Biochemist: The target is a RidA family protein from Ktedonobacterales, with this sequence: MERIYTATGQQPIGPYAQAIRANGFIFCAGHAGVDPQTGQVVDGITNQTRQVLHNLAVVLQEAGSDLTQVVQVSVFLRDMGEFSRMNAAYEEIFGAHQPARTTVEVSNLAKEGALIVVDLIALAP

The starting minibinder is: SPEEYARLRARLKELQLEMYKLWKSGKMEIREIFEMMRKMLQARGNPEKMRAVIAEIEALIAERQ

Here is the predicted structure of the unmutated complex.
């Protein structure tokens, strides 16, 4: 088992790793739409979706993988009314690659200002 | 050489940060960043391919500034 860390990703603010590599998989922690340069959540669901997927891609890159290797995605939304805007940004980034996905509405997210949290599992090369 | 490989890796990390800043300033599209990250992954462990990707990213950044 290997802990994945990169200084250019969203920095953990608690007792967890950005990702764990084990048994041919990479398990990414839930990430939010935080700009790693400012530590702040970016404005709006479209921007947060782009940002969170970029943050995850940076972590996957450190592990030797990328978004095309993702097999499972969990999307946690504060407001399901934002689904279409989230989905458009998500599709912009994933393109033709279609991992398994669950999307749910939740009463709260740990990062203040977060409209979306995403975790995912990718194949390890 | 291990020293050359380390220099190439460091340069790629610098260039990736520059692309990120261009994206945040609206001068680069996020799809362009993902394309370069994909090429960086394909070049891992191969110094000749790494140099080629570095040159490609440098040219892209110059075009966007």

Where does it sit?

Structural biologist: Two binder helices lie against the target helix that carries R50 through A63, and reach the target's surface around D35, D66 and I93. Every structure and outcome here is a computed prediction, untested by experiment.

Biochemist: The start is our baseline. Binder L17 grazes target Q37, and R44 hydrogen-bonds to the backbone of target Q61. Does L17->T + R44->H render the binder less effective?

Structural biologist: Yes, far less effective in the prediction. No reliable pose emerges, so there are no new contacts to interpret, and neither edit can be singled out.

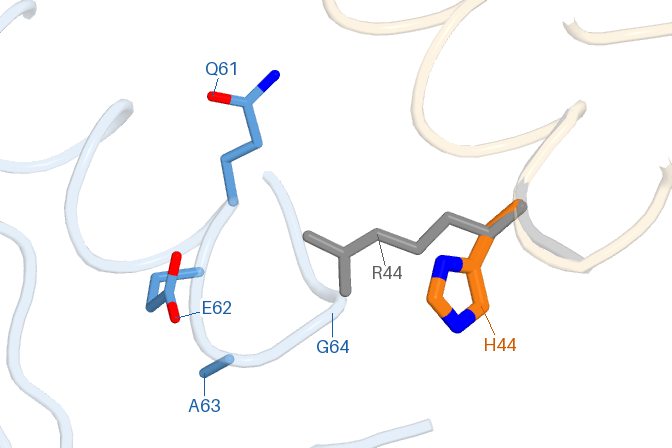
R44->H laid onto the earlier pose near target Q61 and E62, with the old side chain gray, the new one orange and target residues blue. Each close-up shows one of several predicted models, with close polar atoms joined by dashes; a bond that most other predictions lack is treated as absent in the text.

Biochemist: Binder M37 rests on target A57, V58 and Q61, and R44 has that backbone bond. Is binding enhanced by M37->L + R44->H?

Structural biologist: No, predicted binding is greatly diminished, and the binder's placement is uncertain. Both designs so far replace R44, so histidine may lack the necessary reach, though the other edits could also matter.

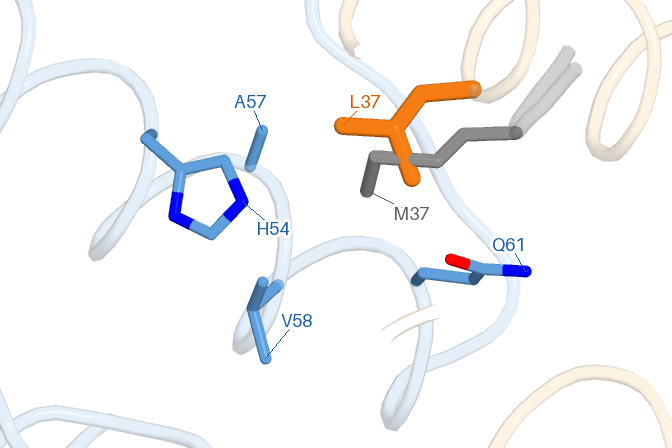
M37->L beside target A57, V58 and Q61.

Biochemist: Binder K24 hydrogen-bonds to target Q51, and I33 brushes target H54. Before I order K24->R + I33->E, does it hurt binding?

Structural biologist: No, it is predicted to help, and this becomes the baseline. R24 forms a salt bridge with target D35, while E33 hydrogen-bonds to target H54 and lies against it. Packing shifts elsewhere, with binder L17 settling onto target Q37. Both new side chains find polar partners, which plausibly explains the gain, but their shares can't be separated.

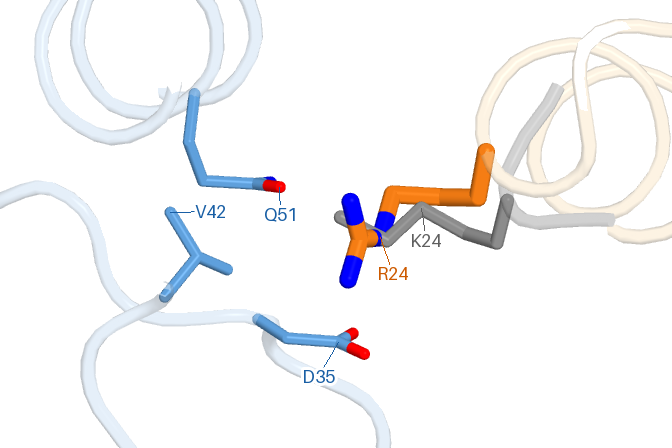
K24->R near target D35, V42 and Q51.

Biochemist: Now R24 pairs with target D35, and R44 bonds to the backbone of target E62. Does R24->Y + R44->S make the binder less effective?

Structural biologist: Yes, modelled binding is much poorer, with no dependable pose. Tyrosine lacks the charge for a salt bridge and serine is very short, so both attachments may be lost.

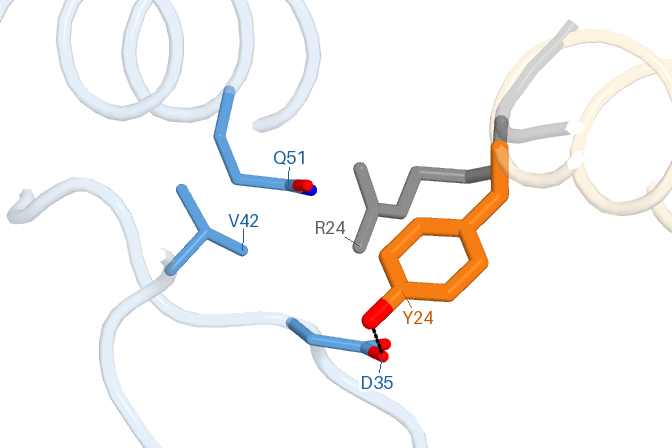
R24->Y near target D35, V42 and Q51.

Biochemist: Binder Q16 hydrogen-bonds to target Q61, and I30 sits against target I93. Is binding enhanced by Q16->D + I30->H?

Structural biologist: No, it falls steeply in the prediction, and the binder can't be placed with confidence. Aspartate may be too short for the bond, and histidine too polar for the isoleucine contact.

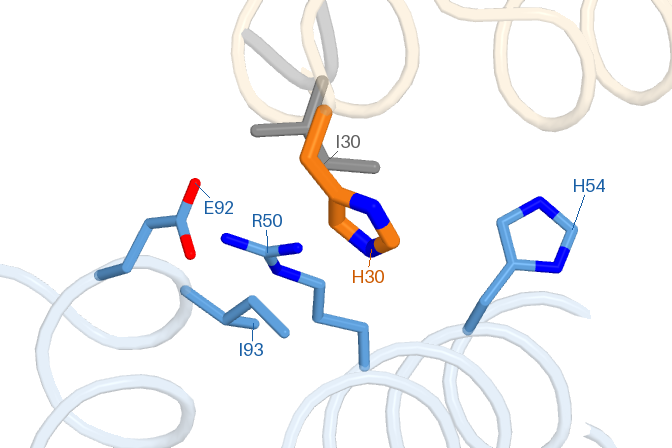
I30->H near target R50, E92 and I93.

Biochemist: Binder Y20 hydrogen-bonds to target D35 and Q51 and leans on Q37 and H54. Binder F34 covers target A57, L67 and I93. Before Y20->I + F34->L goes on the order sheet, does it hurt?

Structural biologist: Yes, predicted binding suffers badly, leaving no trustworthy pose. Isoleucine cannot make tyrosine's side-chain bonds, and losing both rings probably leaves gaps.

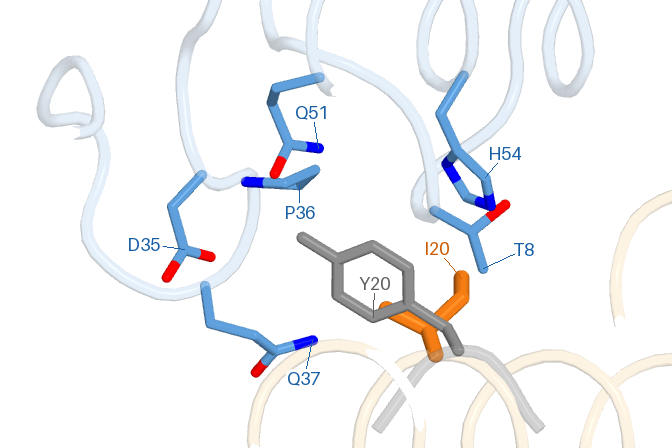
Y20->I among target D35, Q37, Q51 and H54.

Biochemist: Binder M40 skims target Q61, and L41 contacts target G64 and S65. Does M40->Q + L41->V render the binder less effective?

Structural biologist: No, it is predicted to be more effective, so both edits join the baseline. Q40 still only skims target Q61, while V41 nestles against target Q61 and G64. Binder M37 and R44 gain packing against target A57 and E62, respectively. The shorter valine may let the helix seat better, though it isn't tested alone.

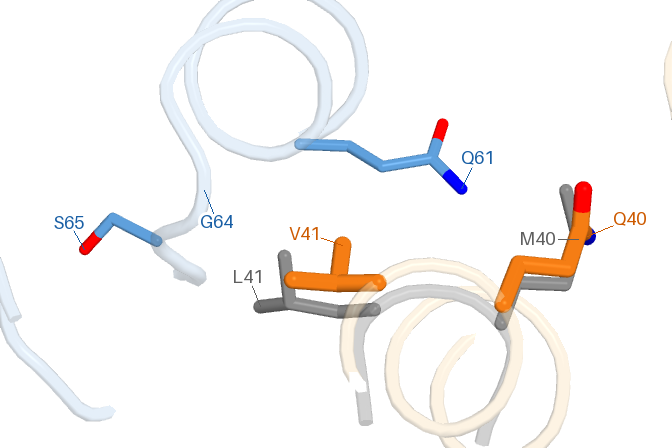
M40->Q + L41->V beside target Q61, G64 and S65.

Biochemist: R24 pairs with target D35, and E33 bonds to target H54. Is binding enhanced by R24->K + E33->L?

Structural biologist: No, computed binding is diminished. K24 bonds to target Q51 instead, and L33 touches target H54 without a hydrogen bond. That suggests at least one of the two lost polar interactions is valuable.

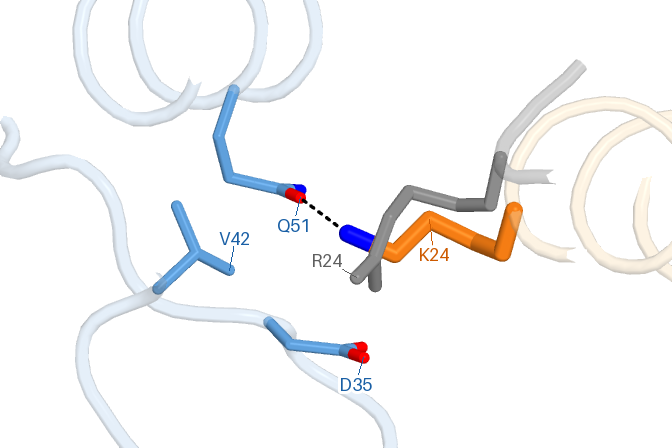
R24->K near target D35, V42 and Q51.

Biochemist: Y20 bonds to target D35 and Q51, and binder R31 to the backbone of target E92 and I93. Before I order Y20->R + R31->I, does binding suffer?

Structural biologist: Yes, severely in the prediction, with no clear docking arrangement. Arginine may fit the tyrosine's space poorly, and isoleucine has no side-chain donor for the target's backbone.

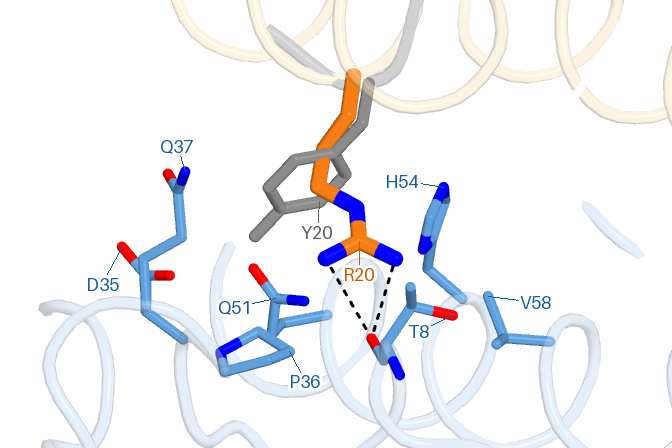
Y20->R among target D35, Q37, Q51 and H54.

Biochemist: Q40 grazes target Q61, and V41 meets target Q61 and G64. Does Q40->I + V41->Q make the binder less effective?

Structural biologist: No, it is predicted to be about equally effective, and the baseline stays. Both replacements keep those contacts. Binder R44 gains a salt bridge with target E62 but loses its bond to the Q61 backbone. Both edited positions seem to tolerate some change in polarity.

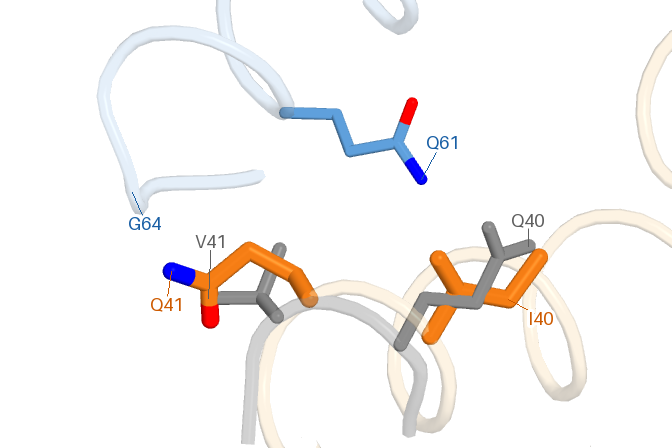
Q40->I + V41->Q beside target Q61 and G64.

Biochemist: Q16 bonds to target Q61, and M37 spans target A57, V58 and Q61. Is binding enhanced by Q16->E + M37->H?

Structural biologist: No, predicted binding is sharply diminished. E16 has no lasting contact, H37 retains only target Q61, and binder R44 lets go of target E62. Uncovering the nonpolar patch at target A57 and V58 probably contributes.

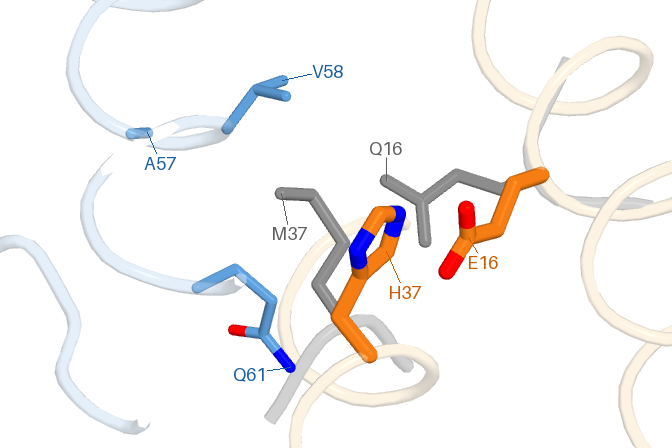
Q16->E + M37->H near target A57, V58 and Q61.

Biochemist: E33 bonds to target H54, and binder R38 forms a salt bridge with target D66. Before I order E33->G + R38->E, does it hurt?

Structural biologist: Yes, modelled binding suffers greatly. G33 makes no persistent contact, and E38 touches target D66 without the bridge. Like charges probably repel there, and glycine may also loosen the helix.

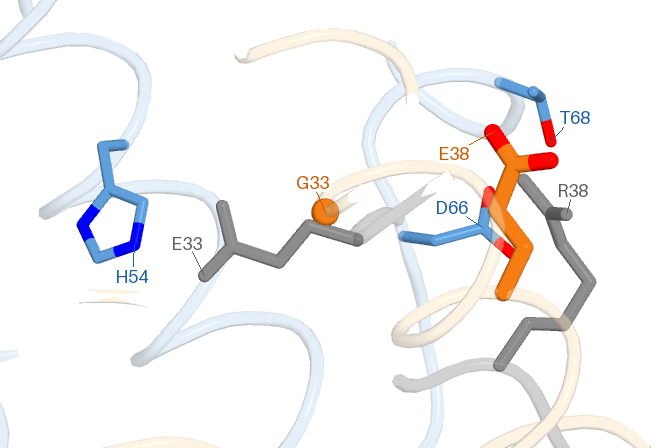
E33->G + R38->E near target H54, D66 and T68.

Biochemist: M37 covers target A57, V58 and Q61, and V41 meets target Q61 and G64. Does M37->Q + V41->M render the binder less effective?

Structural biologist: Yes, much less, by prediction. Both new residues contact only target Q61, and binder R44 loses its backbone bonds. As with histidine, a polar residue at 37 seems ill suited to the nonpolar patch, though M41 may share the blame.

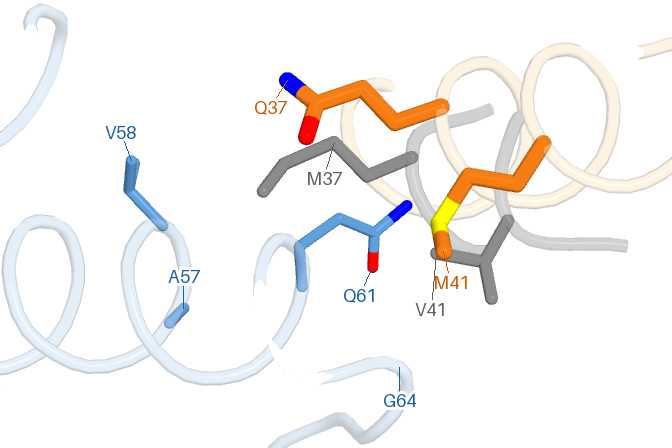
M37->Q + V41->M beside target A57, V58, Q61 and G64.

Biochemist: Q16 bonds to target Q61, and R31 to the backbone of target E92 and I93. Is binding enhanced by Q16->H + R31->A?

Structural biologist: No, it is predicted to be diminished. H16 only brushes target Q61, and A31 has no stable partner. Binder Q40 picks up a bond to target Q61, apparently too little to compensate.

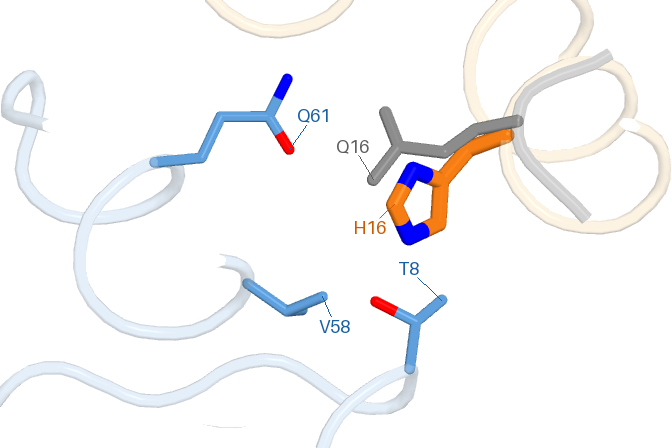
Q16->H near target T8, V58 and Q61.

Biochemist: Q16 has that same bond, and L17 rests on target Q37. Before I order Q16->T + L17->P, does it hurt binding?

Structural biologist: Yes, expected binding suffers heavily. T16 loses hold of the target, and P17 scarcely reaches target Q37. Beyond the lost bond, proline may distort the first helix.

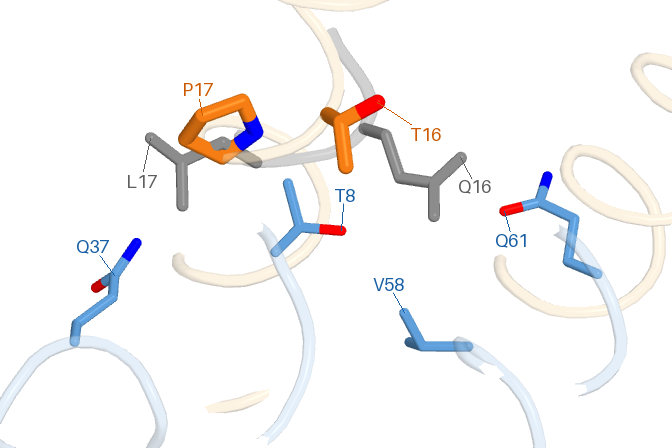
Q16->T + L17->P near target Q37, V58 and Q61.

Biochemist: With Q16 bonded to target Q61 and E33 to target H54, does Q16->R + E33->I make the binder less effective?

Structural biologist: Yes, far less effective as modelled. Yet R16 bonds to target T8 and Q61 and contacts V58, while I33 merely grazes target H54. Losing E33's bond may matter, but the contacts don't readily explain so large a drop.

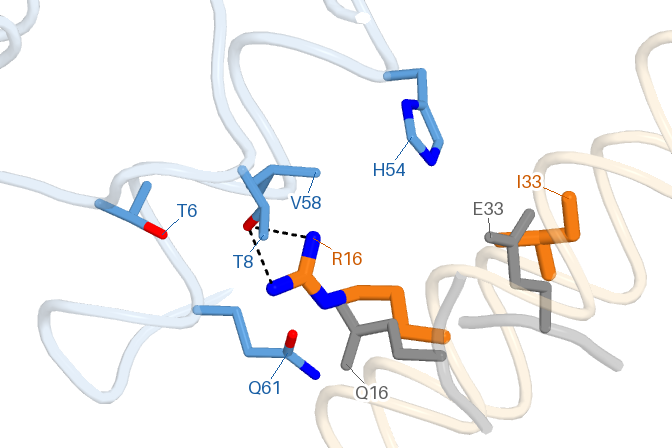
Q16->R + E33->I near target T8, H54, V58 and Q61.

Biochemist: Q16 bonds to target Q61, and V41 sits on target Q61 and G64. Is binding enhanced by Q16->M + V41->L?

Structural biologist: No, predicted binding is much diminished. M16 touches target Q61 only lightly, and L41 shifts to target G64 and S65. A looser hold on target Q61 from both helices is a plausible cause.

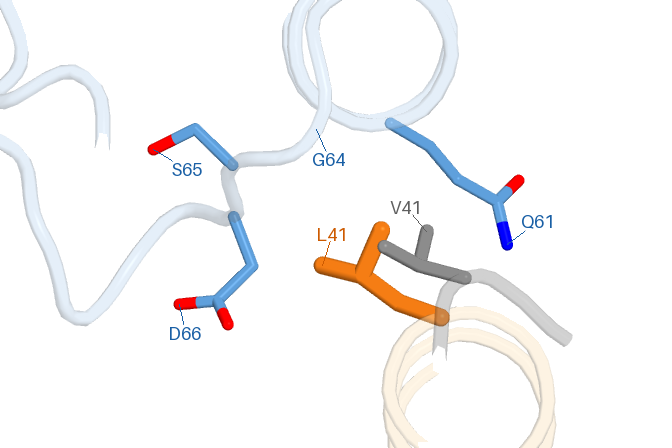
V41->L beside target Q61, G64 and S65.

Biochemist: Q16 bonds to target Q61, and Y20 to target D35 and Q51. Before Q16->H + Y20->K goes on the sheet, does it hurt?

Structural biologist: Yes, computed binding suffers badly. K20 forms a salt bridge with target D35, but H16 has no consistent contact and binder W23 leaves target H54. A charge pair apparently can't make up for the lost packing and hydrogen bonds.

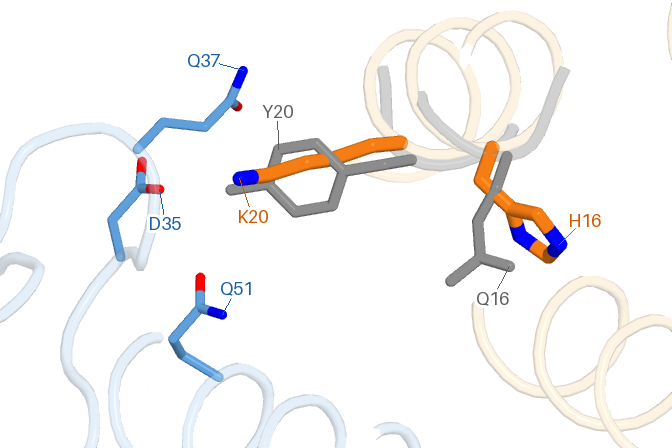
Q16->H + Y20->K near target D35, Q37 and Q51, with the old binder laid onto the new pose.

Biochemist: E33 bonds to target H54, and R38 pairs with target D66. Does E33->Q + R38->E render the binder less effective?

Structural biologist: Yes, far less in the prediction. Q33 keeps the bond and packing with target H54, whereas E38 meets target D66 without a salt bridge. That points toward the charge reversal, although E33's charge could matter too.

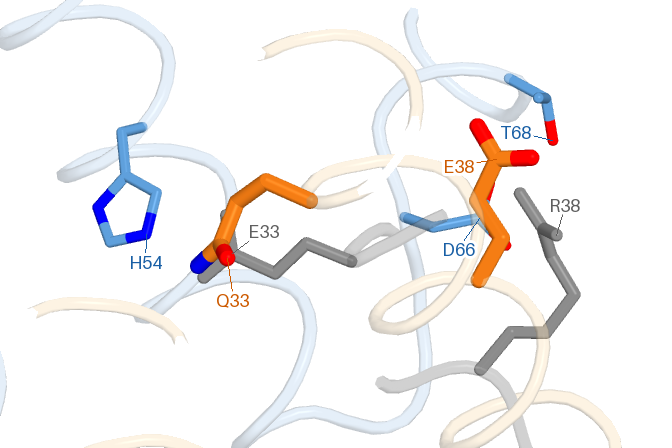
E33->Q + R38->E near target H54, D66 and T68.

Biochemist: Which design comes out best overall?

Structural biologist: The one carrying K24->R + I33->E + M40->Q + L41->V. It has a confidently modelled interface and is predicted to bind far better than the start: SPEEYARLRARLKELQLEMYKLWRSGKMEIREEFEMMRKQVQARGNPEKMRAVIAEIEALIAERQ

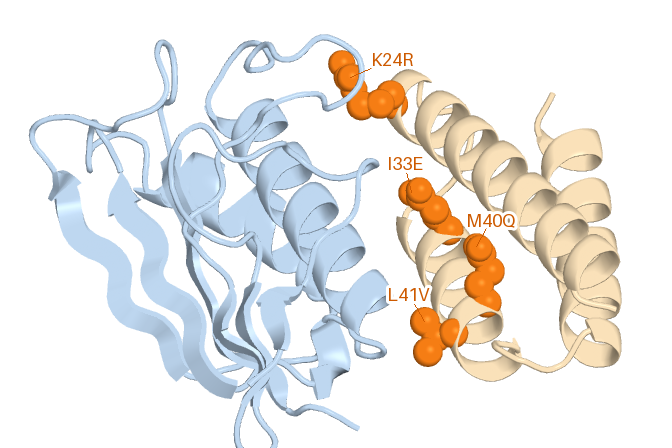
The final complex, with the target pale blue, the binder pale orange and side chains that differ from the start as orange spheres.

Biochemist: So what does this target want from a binder?

Structural biologist: The edits all come in pairs, so individual preferences are inferences. The predictions favor a nonpolar center, with binder M37 over target A57 and V58, and binder F34 against target A57, L67 and I93. Binder I30 and W23 extend that packing, though W23 is never varied. Tyrosine at binder position 20 supplies both a ring and hydrogen bonds to target D35 and Q51.

Around that center, they favor matched polar partners: Q16 for target Q61, R24 for target D35, E33 for target H54 and R38 for target D66, with the long R31 and R44 side chains reaching the target's backbone. Valine suits binder position 41, though glutamine appears acceptable, and position 40 seems permissive. The predictions argue against an acid facing target D66, a polar residue at binder position 37, proline in the first helix, replacing Q16, and giving up the aromatic rings or the outer arginines.